# Minibinder design review: an archaeal DUF86 protein

The site on this archaeal DUF86 domain-containing protein mixes charged side chains with exposed methionine, valine and aromatic groups, spread over helices and an adjoining loop. A binder has to cover the nonpolar surface while leaving each nearby charge either a partner or access to water.

Target sequence: MADERVVAVKLEQIEQYHGELIEKRESLSRREFLGSTTEQRAVERMFENAIQASADLAQHVATRDFAYDGNTSKEAVRILCEHAVIDDETMMTLVTAIGFRNVLAHEYGRIDPEEVYETLRTGLDVYDSYSRQIAEWVRDSK

Starting minibinder, 82 residues: MDKKKYEFLLDFLGDVLEEAEYLAKKFPDSKEFAEDLKDAKEVYEKFKSKGGDLEGAKEFYENDPRVKKLLKRYSLVFVKAQ

Here is the predicted structure of the unmutated complex.
Amino acid sequence: MADERVVAVKLEQIEQYHGELIEKRESLSRREFLGSTTEQRAVERMFENAIQASADLAQHVATRDFAYDGNTSKEAVRILCEHAVIDDETMMTLVTAIGFRNVLAHEYGRIDPEEVYETLRTGLDVYDSYSRQIAEWVRDSK
Amino acid sequence: MDKKKYEFLLDFLGDVLEEAEYLAKKFPDSKEFAEDLKDAKEVYEKFKSKGGDLEGAKEFYENDPRVKKLLKRYSLVFVKAQ
């Protein structure tokens, strides 16, 4: 069974990083973002953190509750969806986001800042939806 | 294109293929996912076949319209071959 303290810590981390991303979305115009490598790197780091916390939580739950014995976060997220912990839309968006983080983390991965900005504008809802679905599942599993 | 970059891009295309396989299986009535799976297989095999010709591999990757489409759909980003 998933450790409720680990789940709570990861949910808090996701909420914190999501809030930081929302603040950047609201404070930066497209021109300001594209013209500032400092802001680009900050936003990329916030995405890496939000996605990593989301992935860690999925791996914890899949391992503890569904006997997942693999090592990829994408598969952990798929397992949560297969067991109705999260819905199809949340699963597909998180798997895509993990792909995005994998490029950010790789030395040969360079992302067009316009694509990062678009993700900042339109790609933040998943973190709230994911956190809510996990929290509801934990309450209902008691 | 150096060999390490080629290997990174091949792995990346392999991840896209795996994801396309999963979604086509999960949503068997989707023509979009079925077409993506077909494209992902063809792109992966073509790029893999060019392992002995890295300049040809770079040319294929940069010019085939399916490559950019698939990467943006399944990883949000296009990774350049430079």
């Amino acid at each position: 069974m998933a450790d409720e303290r680990v789940v709570a810590v990861k949910l808090e981390q996701i909420e914190q990083y999501h809030g930081e991303l929302i603040e950047k979305r609201e404070s930066l115009s497209r021109r300001e973002f594209l013209g500032s490598t400092t802001e680009q790197r900050a936003v990329e780091r916030m995405f890496e953190n939000a996605i990593q916390a989301s992935a860690d939580l999925a791996q914890h739950v899949a391992t503890r509750d569904f006997a997942y014995d693999g090592n990829t976060s994408k598969e952990a997220v798929r397992i949560l969806c297969e067991h109705a912990v999260i819905d199809d839309e949340t699963m597909m968006t998180l798997v895509t986001a993990i792909g995005f983080r994998n490029v950010l983390a790789h030395e040969y991965g360079r992302i067009d800042p316009e694509e990062v900005y678009e993700t900042l504008r339109t790609g933040l809802d998943v973190y709230d939806s994911y956190s809510r679905q996990i929290a509801e599942w934990v309450r209902d599993s008691k | 294109m150096d060999k390490k970059k080629y290997e990174f891009l091949l792995d990346f295309l392999g991840d896209v293929l795996e994801e396309a396989e999963y979604l086509a299986k999960k949503f068997p009535d989707s023509k979009e996912f079925a077409e993506d799976l077909k494209d992902a297989k063809e792109v992966y095999e073509k790029f893999k076949s060019k392992g002995g010709d890295l300049e040809g591999a770079k040319e294929f990757y940069e010019n085939d319209p399916r490559v950019k489409k698939l990467l943006k759909r399944y990883s949000l980003v296009f990774v350049k071959a430079q």

All structures and binding effects described here are inferred by computation, not observed in experiments. Each variant is built on the working design, meaning the best design so far, and is compared with it. Substitutions always belong to the binder, and target residues are labelled as such.

## Helix 1 and the tail loop

K4E reverses the charge of a helix 1 lysine that rests against target Y108. The variant and the starting design are predicted to bind about equally, so K4 stays. The glutamate still lies against the tyrosine, and binder E19 picks up a contact with target K74. Packing at position 4 probably relies on the methylene groups that both side chains offer.

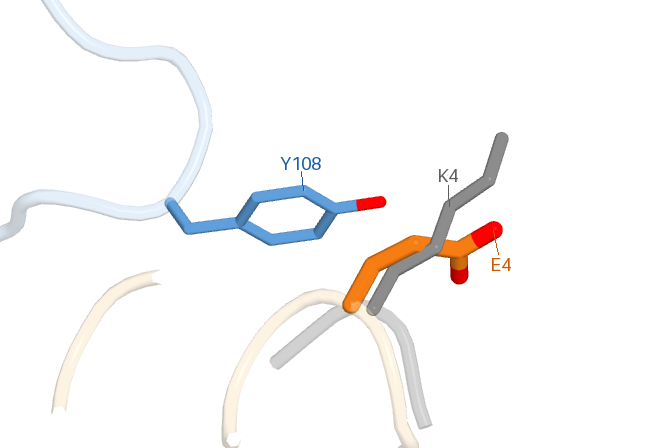
K4E beside target Y108, with the old side chain in gray, the new one in orange and the target in blue. Throughout, dashed lines are the polar contacts of just the one model drawn; only those that persist from model to model count as bonds in the text.

Y22F removes the hydroxyl from a helix 1 tyrosine that packs against target R78 and M91. Relative to the working design, this makes a far poorer predicted binder. The variant cannot be placed reliably on the target. Since the ring is retained, the hydroxyl seems to matter, perhaps as a partner for nearby target E82.

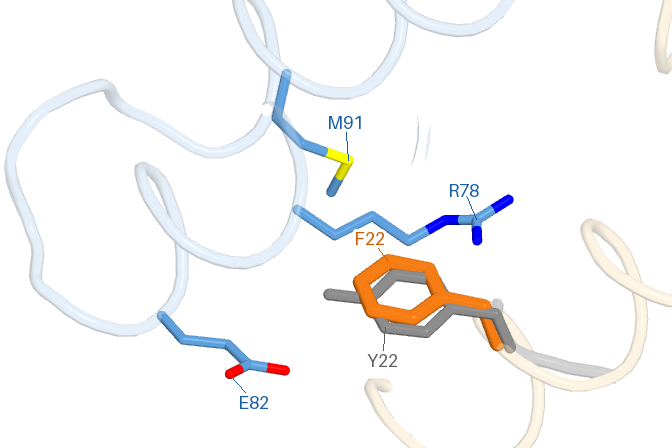
Y22F with target R78, E82 and M91.

V77W enlarges a valine in the binder's C-terminal tail loop that sits against target F100 and I111. The prediction is a loss for binding. The tryptophan lies against target E115 instead, while packing disappears between binder K5 and target Y108 and between binder E19 and target V95. The indole is probably too bulky for the valine's nonpolar niche.

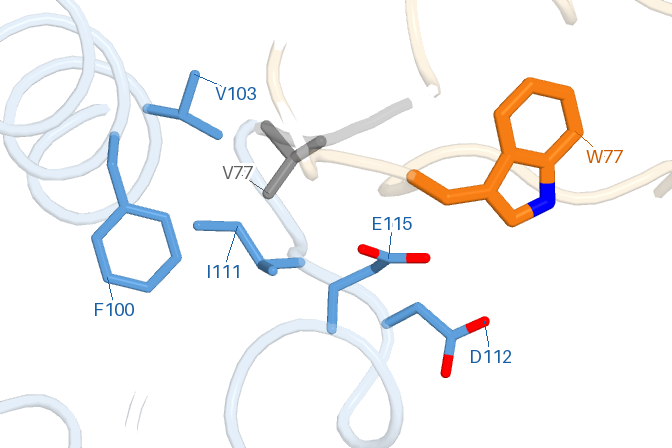
V77W among target F100, V103, I111, D112 and E115.

L76F+F78K alters the tail where L76 contacts target T96 and F78 only grazes target R110 and E115. Predicted binding decreases sharply. No dependable model of the complex emerges, and the effect of the added ring cannot be separated from that of the added charge.

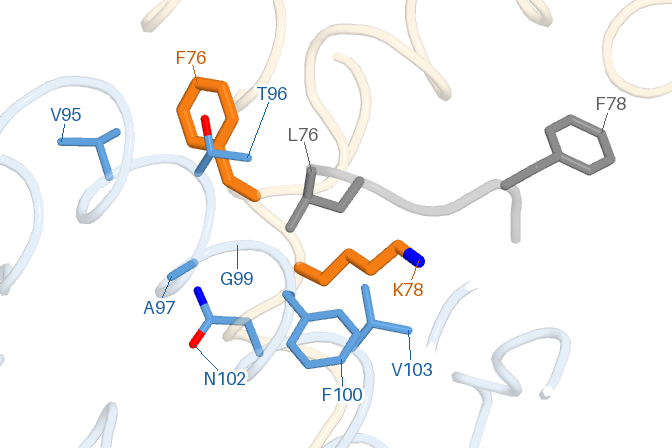
L76F+F78K laid onto the earlier design's pose, near target T96, G99, F100 and V103.

## The charged patch facing helix 1

D15V puts a branched, nonpolar side chain in place of a helix 1 aspartate at the edge of contact with target K74. The variant is expected to bind much more weakly than the working design. Its position on the target is uncertain. The aspartate may offer electrostatic attraction even without close packing.

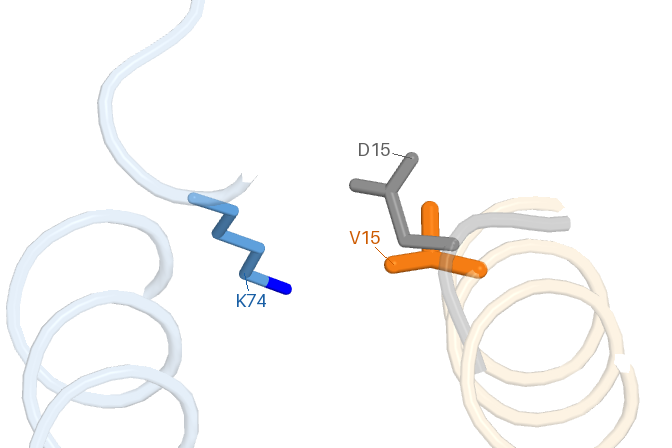
D15V near target K74.

D15G removes that same side chain, along with its glancing approach to target K74. The result is a much poorer binder in the prediction, again without a trustworthy bound arrangement. Valine and glycine both lack the negative charge and neither is an ideal helix former, so either property could explain the two results.

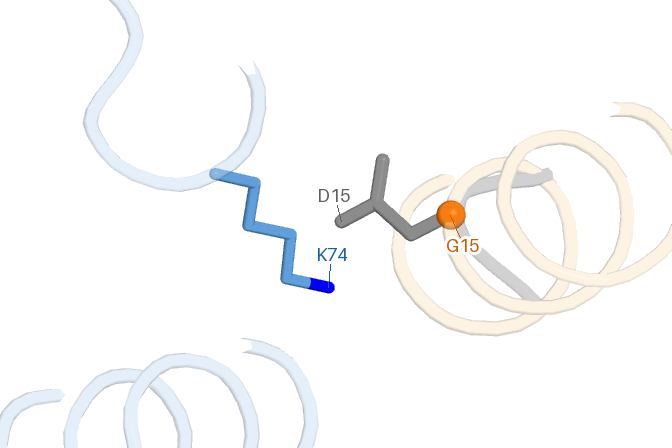
D15G near target K74.

F27I replaces the ring that lies against target D88, in the loop just after helix 1. This reads as a large loss for predicted binding. The modelling settles on no convincing complex, which leaves the cause open, though a flat ring may fit this edge better than a β-branched chain.

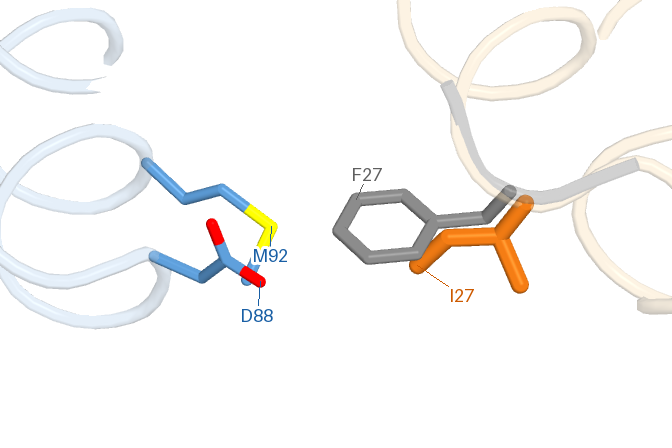
F27I with target D88 and M92.

E18D+K26N shortens two helix 1 residues: E18 forms a salt bridge with target R78, and K26 pairs with target D88 while leaning on target M91. The computed change in binding is a steep decrease. The variant has no reliable docking geometry. Shorter side chains may fail to reach their partners, and asparagine also lacks the charge, but neither substitution is tested alone.

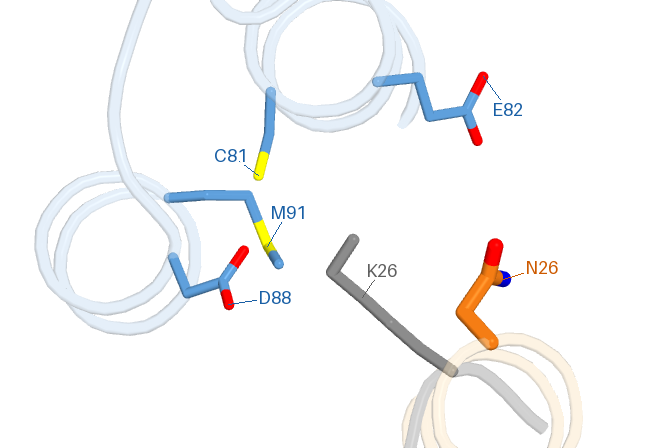
K26N with target C81, E82, D88 and M91.

## Helix 4 and the middle of the site

S75V exchanges a helix 4 serine that only brushes target T96, G99 and F100. The variant is predicted to bind far more tightly and becomes the working design. V75 settles against target G99, where the absence of a side chain plausibly leaves room for a compact nonpolar group. In the tail, binder K80 gains a backbone-to-backbone hydrogen bond with target R110 and packs against target R110 and D112, although binder E18 loses its salt bridge to target R78. Filling the space over the glycine may help seat the tail.

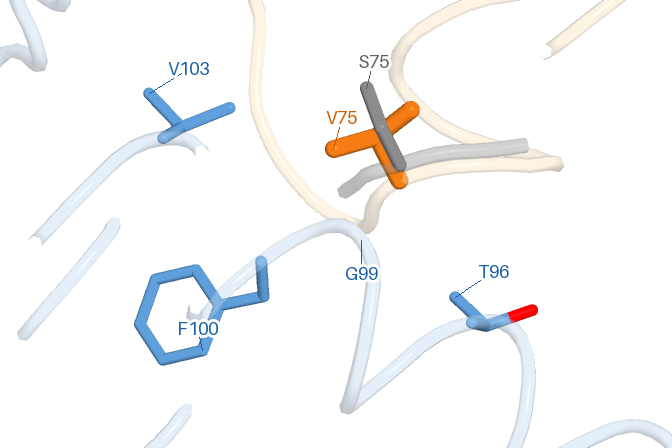
S75V facing target T96, G99, F100 and V103.

## The helix 1 face and its neighbors

L23I+F33Y changes a helix 1 leucine packed against target M92 and a helix 2 phenylalanine that scarcely reaches the same methionine. The pair gives a roughly equivalent predicted binder and is not carried forward. I23 keeps the contact, Y33 stays peripheral, and binder F27 now also meets target M92. These conservative changes appear to preserve the nonpolar cover.

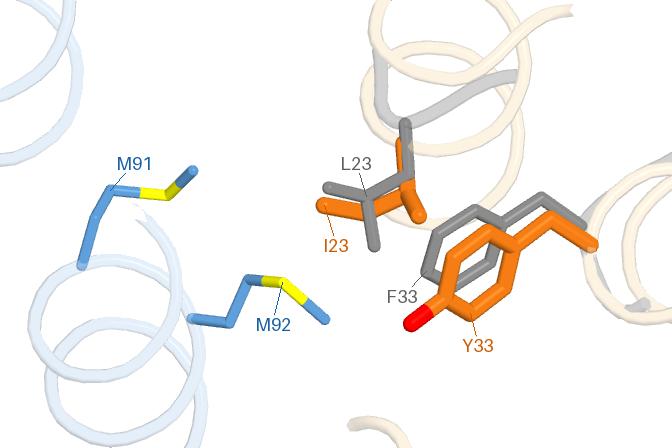
L23I+F33Y beside target M91 and M92.

F27K places a positive charge where the loop phenylalanine lies against target D88. In the model, this is a loss for binding. K27 does form a salt bridge with that aspartate, but binder Y22 loses a hydrogen bond to target E82 that is present in the working design. An exposed ion pair apparently does not make up for the ring, which neither lysine nor isoleucine replaces well.

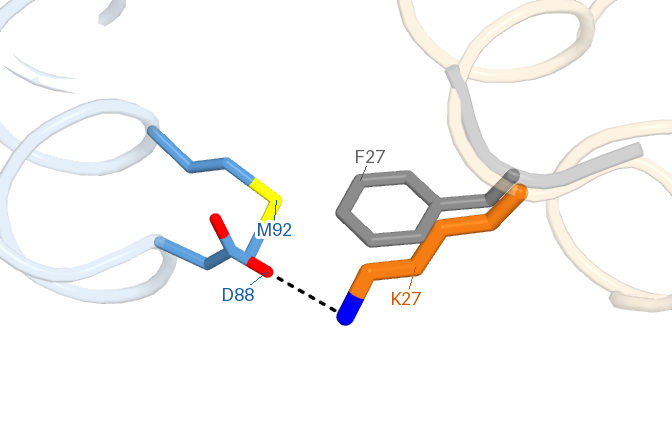
F27K with target D88 and M92.

F8L+Y22E removes two aromatic rings from helix 1. F8 contacts target H106, Y108 and G109, while Y22 lies against target R78 and M91 and hydrogen-bonds to target E82. Computed binding falls greatly. The binder shifts, and neither new residue holds a stable contact. Binder K4 and K5 lose their packing and hydrogen bond, respectively, with target Y108, and binder K72 loses its salt bridge to target E115. This variant alone cannot show which substitution is responsible.

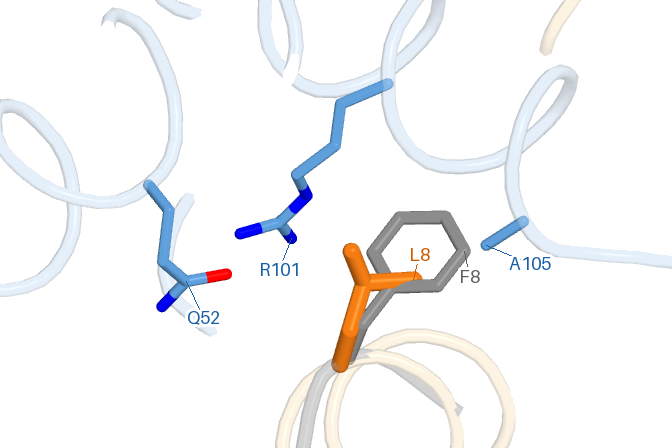
F8L with the old binder laid onto the new pose, showing target Q52, R101 and A105.

Y22E alone replaces the tyrosine that meets target R78, E82 and M91, leaving F8 intact. This variant is also predicted to bind far more weakly than the working design. No credible placement is found, and Y22E could by itself account for the preceding result. Glutamate lacks the ring and may repel target E82. Taken with Y22F, this suggests that the position needs both ring and hydroxyl.

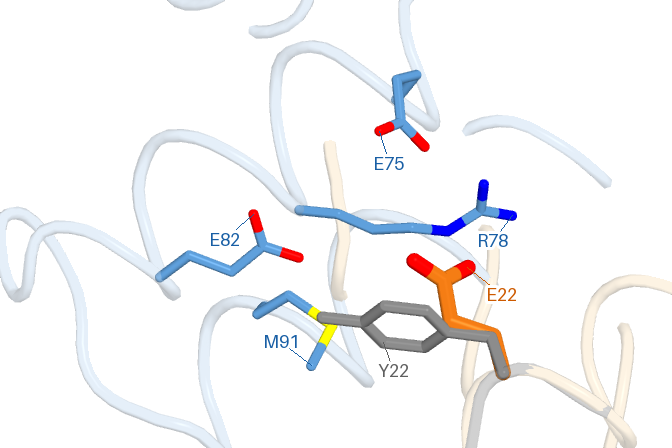
Y22E laid onto the earlier design's pose, with target E75, R78, E82 and M91.

E19D shortens a helix 1 glutamate that, in the working design, forms a salt bridge with target R78 and touches target V95. It makes a much better predicted binder and joins S75V in the working design. D19 gives up the valine contact but packs against target K74 and forms salt bridges with both target K74 and R78. The shorter chain seems to hold its carboxylate where the two positive groups can share it.

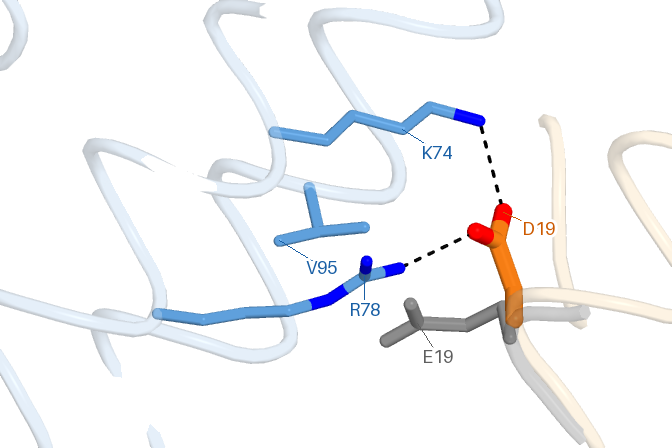
E19D with target K74, R78 and V95.

## The tail and the end of helix 4

L76T puts a smaller, more polar residue in place of the tail leucine, which now contacts target T96 and F100. The change is essentially neutral for modelled binding, so L76 stays. Threonine keeps target F100 and trades target T96 for T119, an exchange that may roughly balance out.

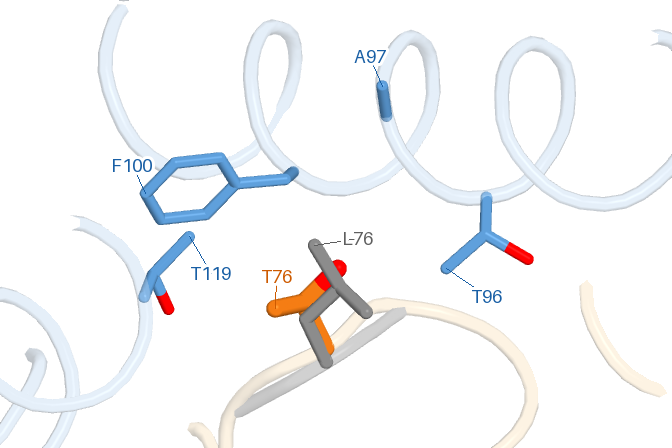
L76T among target T96, A97, F100 and T119.

Y74R introduces a charge at a helix 4 tyrosine that makes only marginal contact with target T96. Expected binding shows a large decrease. R74 gains a hydrogen bond to target T96 that involves the backbone, and binder D15 and E18 form salt bridges with target K74 and R78, respectively. However, binder V75 leaves target G99, binder D19 stops packing against target K74, and binder K72 loses its bridge to target E115. The new polar contacts probably come at the cost of a closer fit.

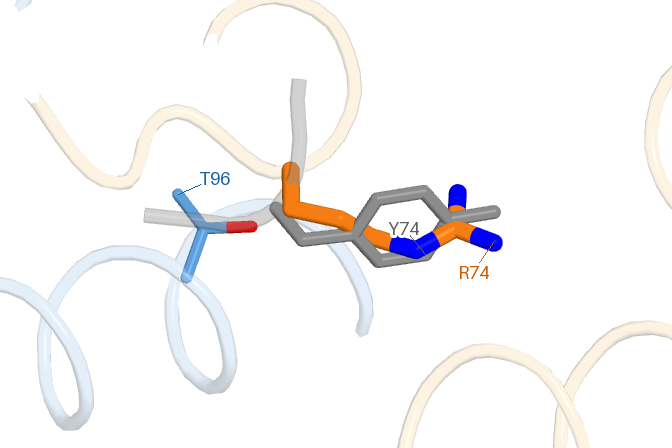
Y74R beside target T96.

F78W+V79A enlarges one tail residue and trims the next. In the working design, F78 makes a backbone hydrogen bond to target E115, and V79 rests on target V103. The variant is computed to bind much more weakly. W78 bonds backbone to backbone with target D112, A79 only skims target V103 and R110, and binder K80 loses its hold on target R110 and D112. The tail appears to rearrange, though either substitution could be the cause.

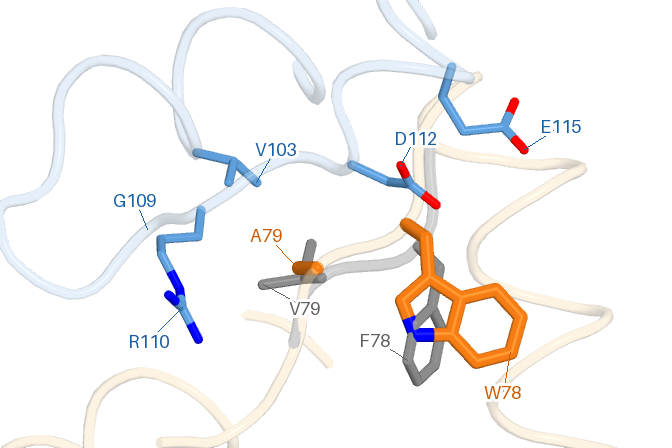
F78W+V79A with target V103, G109, R110, D112 and E115.

## Around target V103 and Y108

F12L+R73K changes a helix 1 phenylalanine lying on target V103 and a helix 4 arginine that hardly reaches target T96. The pair makes a better predicted binder, and both substitutions enter the working design. L12 retains the valine contact, K73 remains peripheral, and binder V79 gains packing against target G99's downstream loop at G109. The smaller leucine may leave the tail more room, but the benefit cannot be assigned to either substitution.

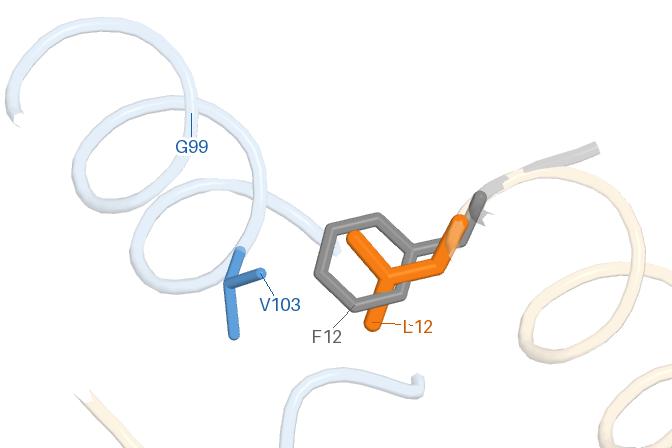
F12L with target G99 and V103.

F8G strips away a helix 1 ring that now touches target V103, H106, Y108 and G109. For predicted binding this is close to a non-event, and F8 is retained. Glycine has little contact with target Y108, and binder K4 loses its packing there. Meanwhile, binder L12 and V79 reach that tyrosine and binder V75 reaches target V103, so neighboring side chains may compensate for the missing ring.

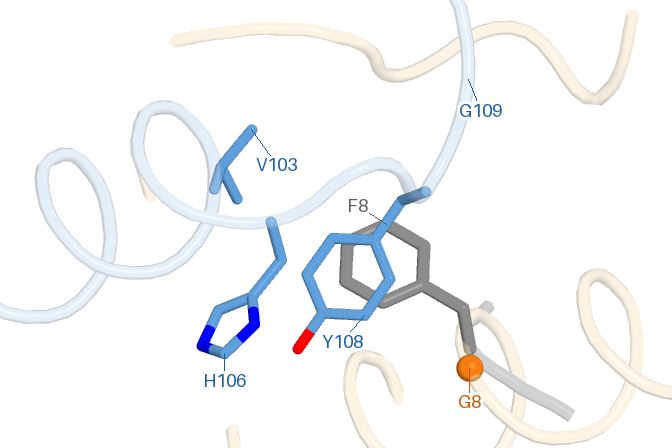
F8G with target V103, H106, Y108 and G109.

## The interface as a whole

The best design of the series carries F12L+E19D+R73K+S75V and is predicted to bind far better than the start, with a confidently modelled interface.

Final sequence: MDKKKYEFLLDLLGDVLEDAEYLAKKFPDSKEFAEDLKDAKEVYEKFKSKGGDLEGAKEFYENDPRVKKLLKKYVLVFVKAQ

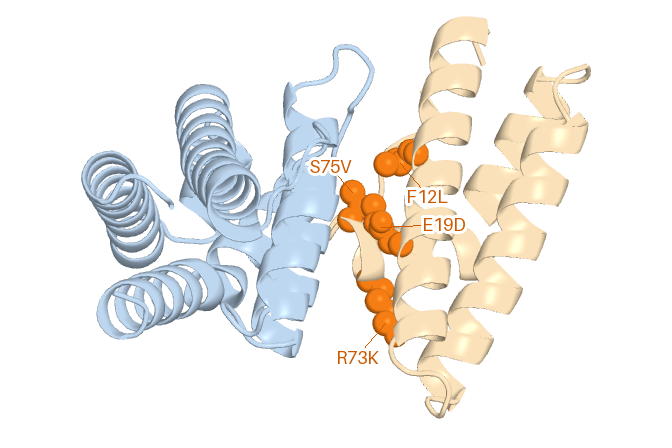
The final complex, with the target in pale blue, the binder in pale orange and the side chains that differ from the start as orange spheres.

The predictions favor a compact nonpolar residue at binder position 75, over target G99, and a short acidic one at position 19, shared by target K74 and R78. Along helix 1 and its following loop, they favor aspartate at 15, tyrosine with its hydroxyl at 22 and phenylalanine at 27. Keeping binder E18 and K26 is supported only as a pair, as is adopting L12 and K73.

In the tail, the models prefer modest hydrophobic side chains, with V77 against target F100 and I111 and V79 against target V103 and G109, in an arrangement that pairs the backbone of binder K80 with target R110. Binder positions 4, 8, 23, 33 and 76 each tolerate at least one alternative.

The predictions argue against tryptophan at 77, arginine at 74 and the tail combinations L76F+F78K and F78W+V79A. They also caution against gaining a salt bridge at the expense of existing packing, since the charges on this target appear to reward a partner only when the surrounding fit is preserved.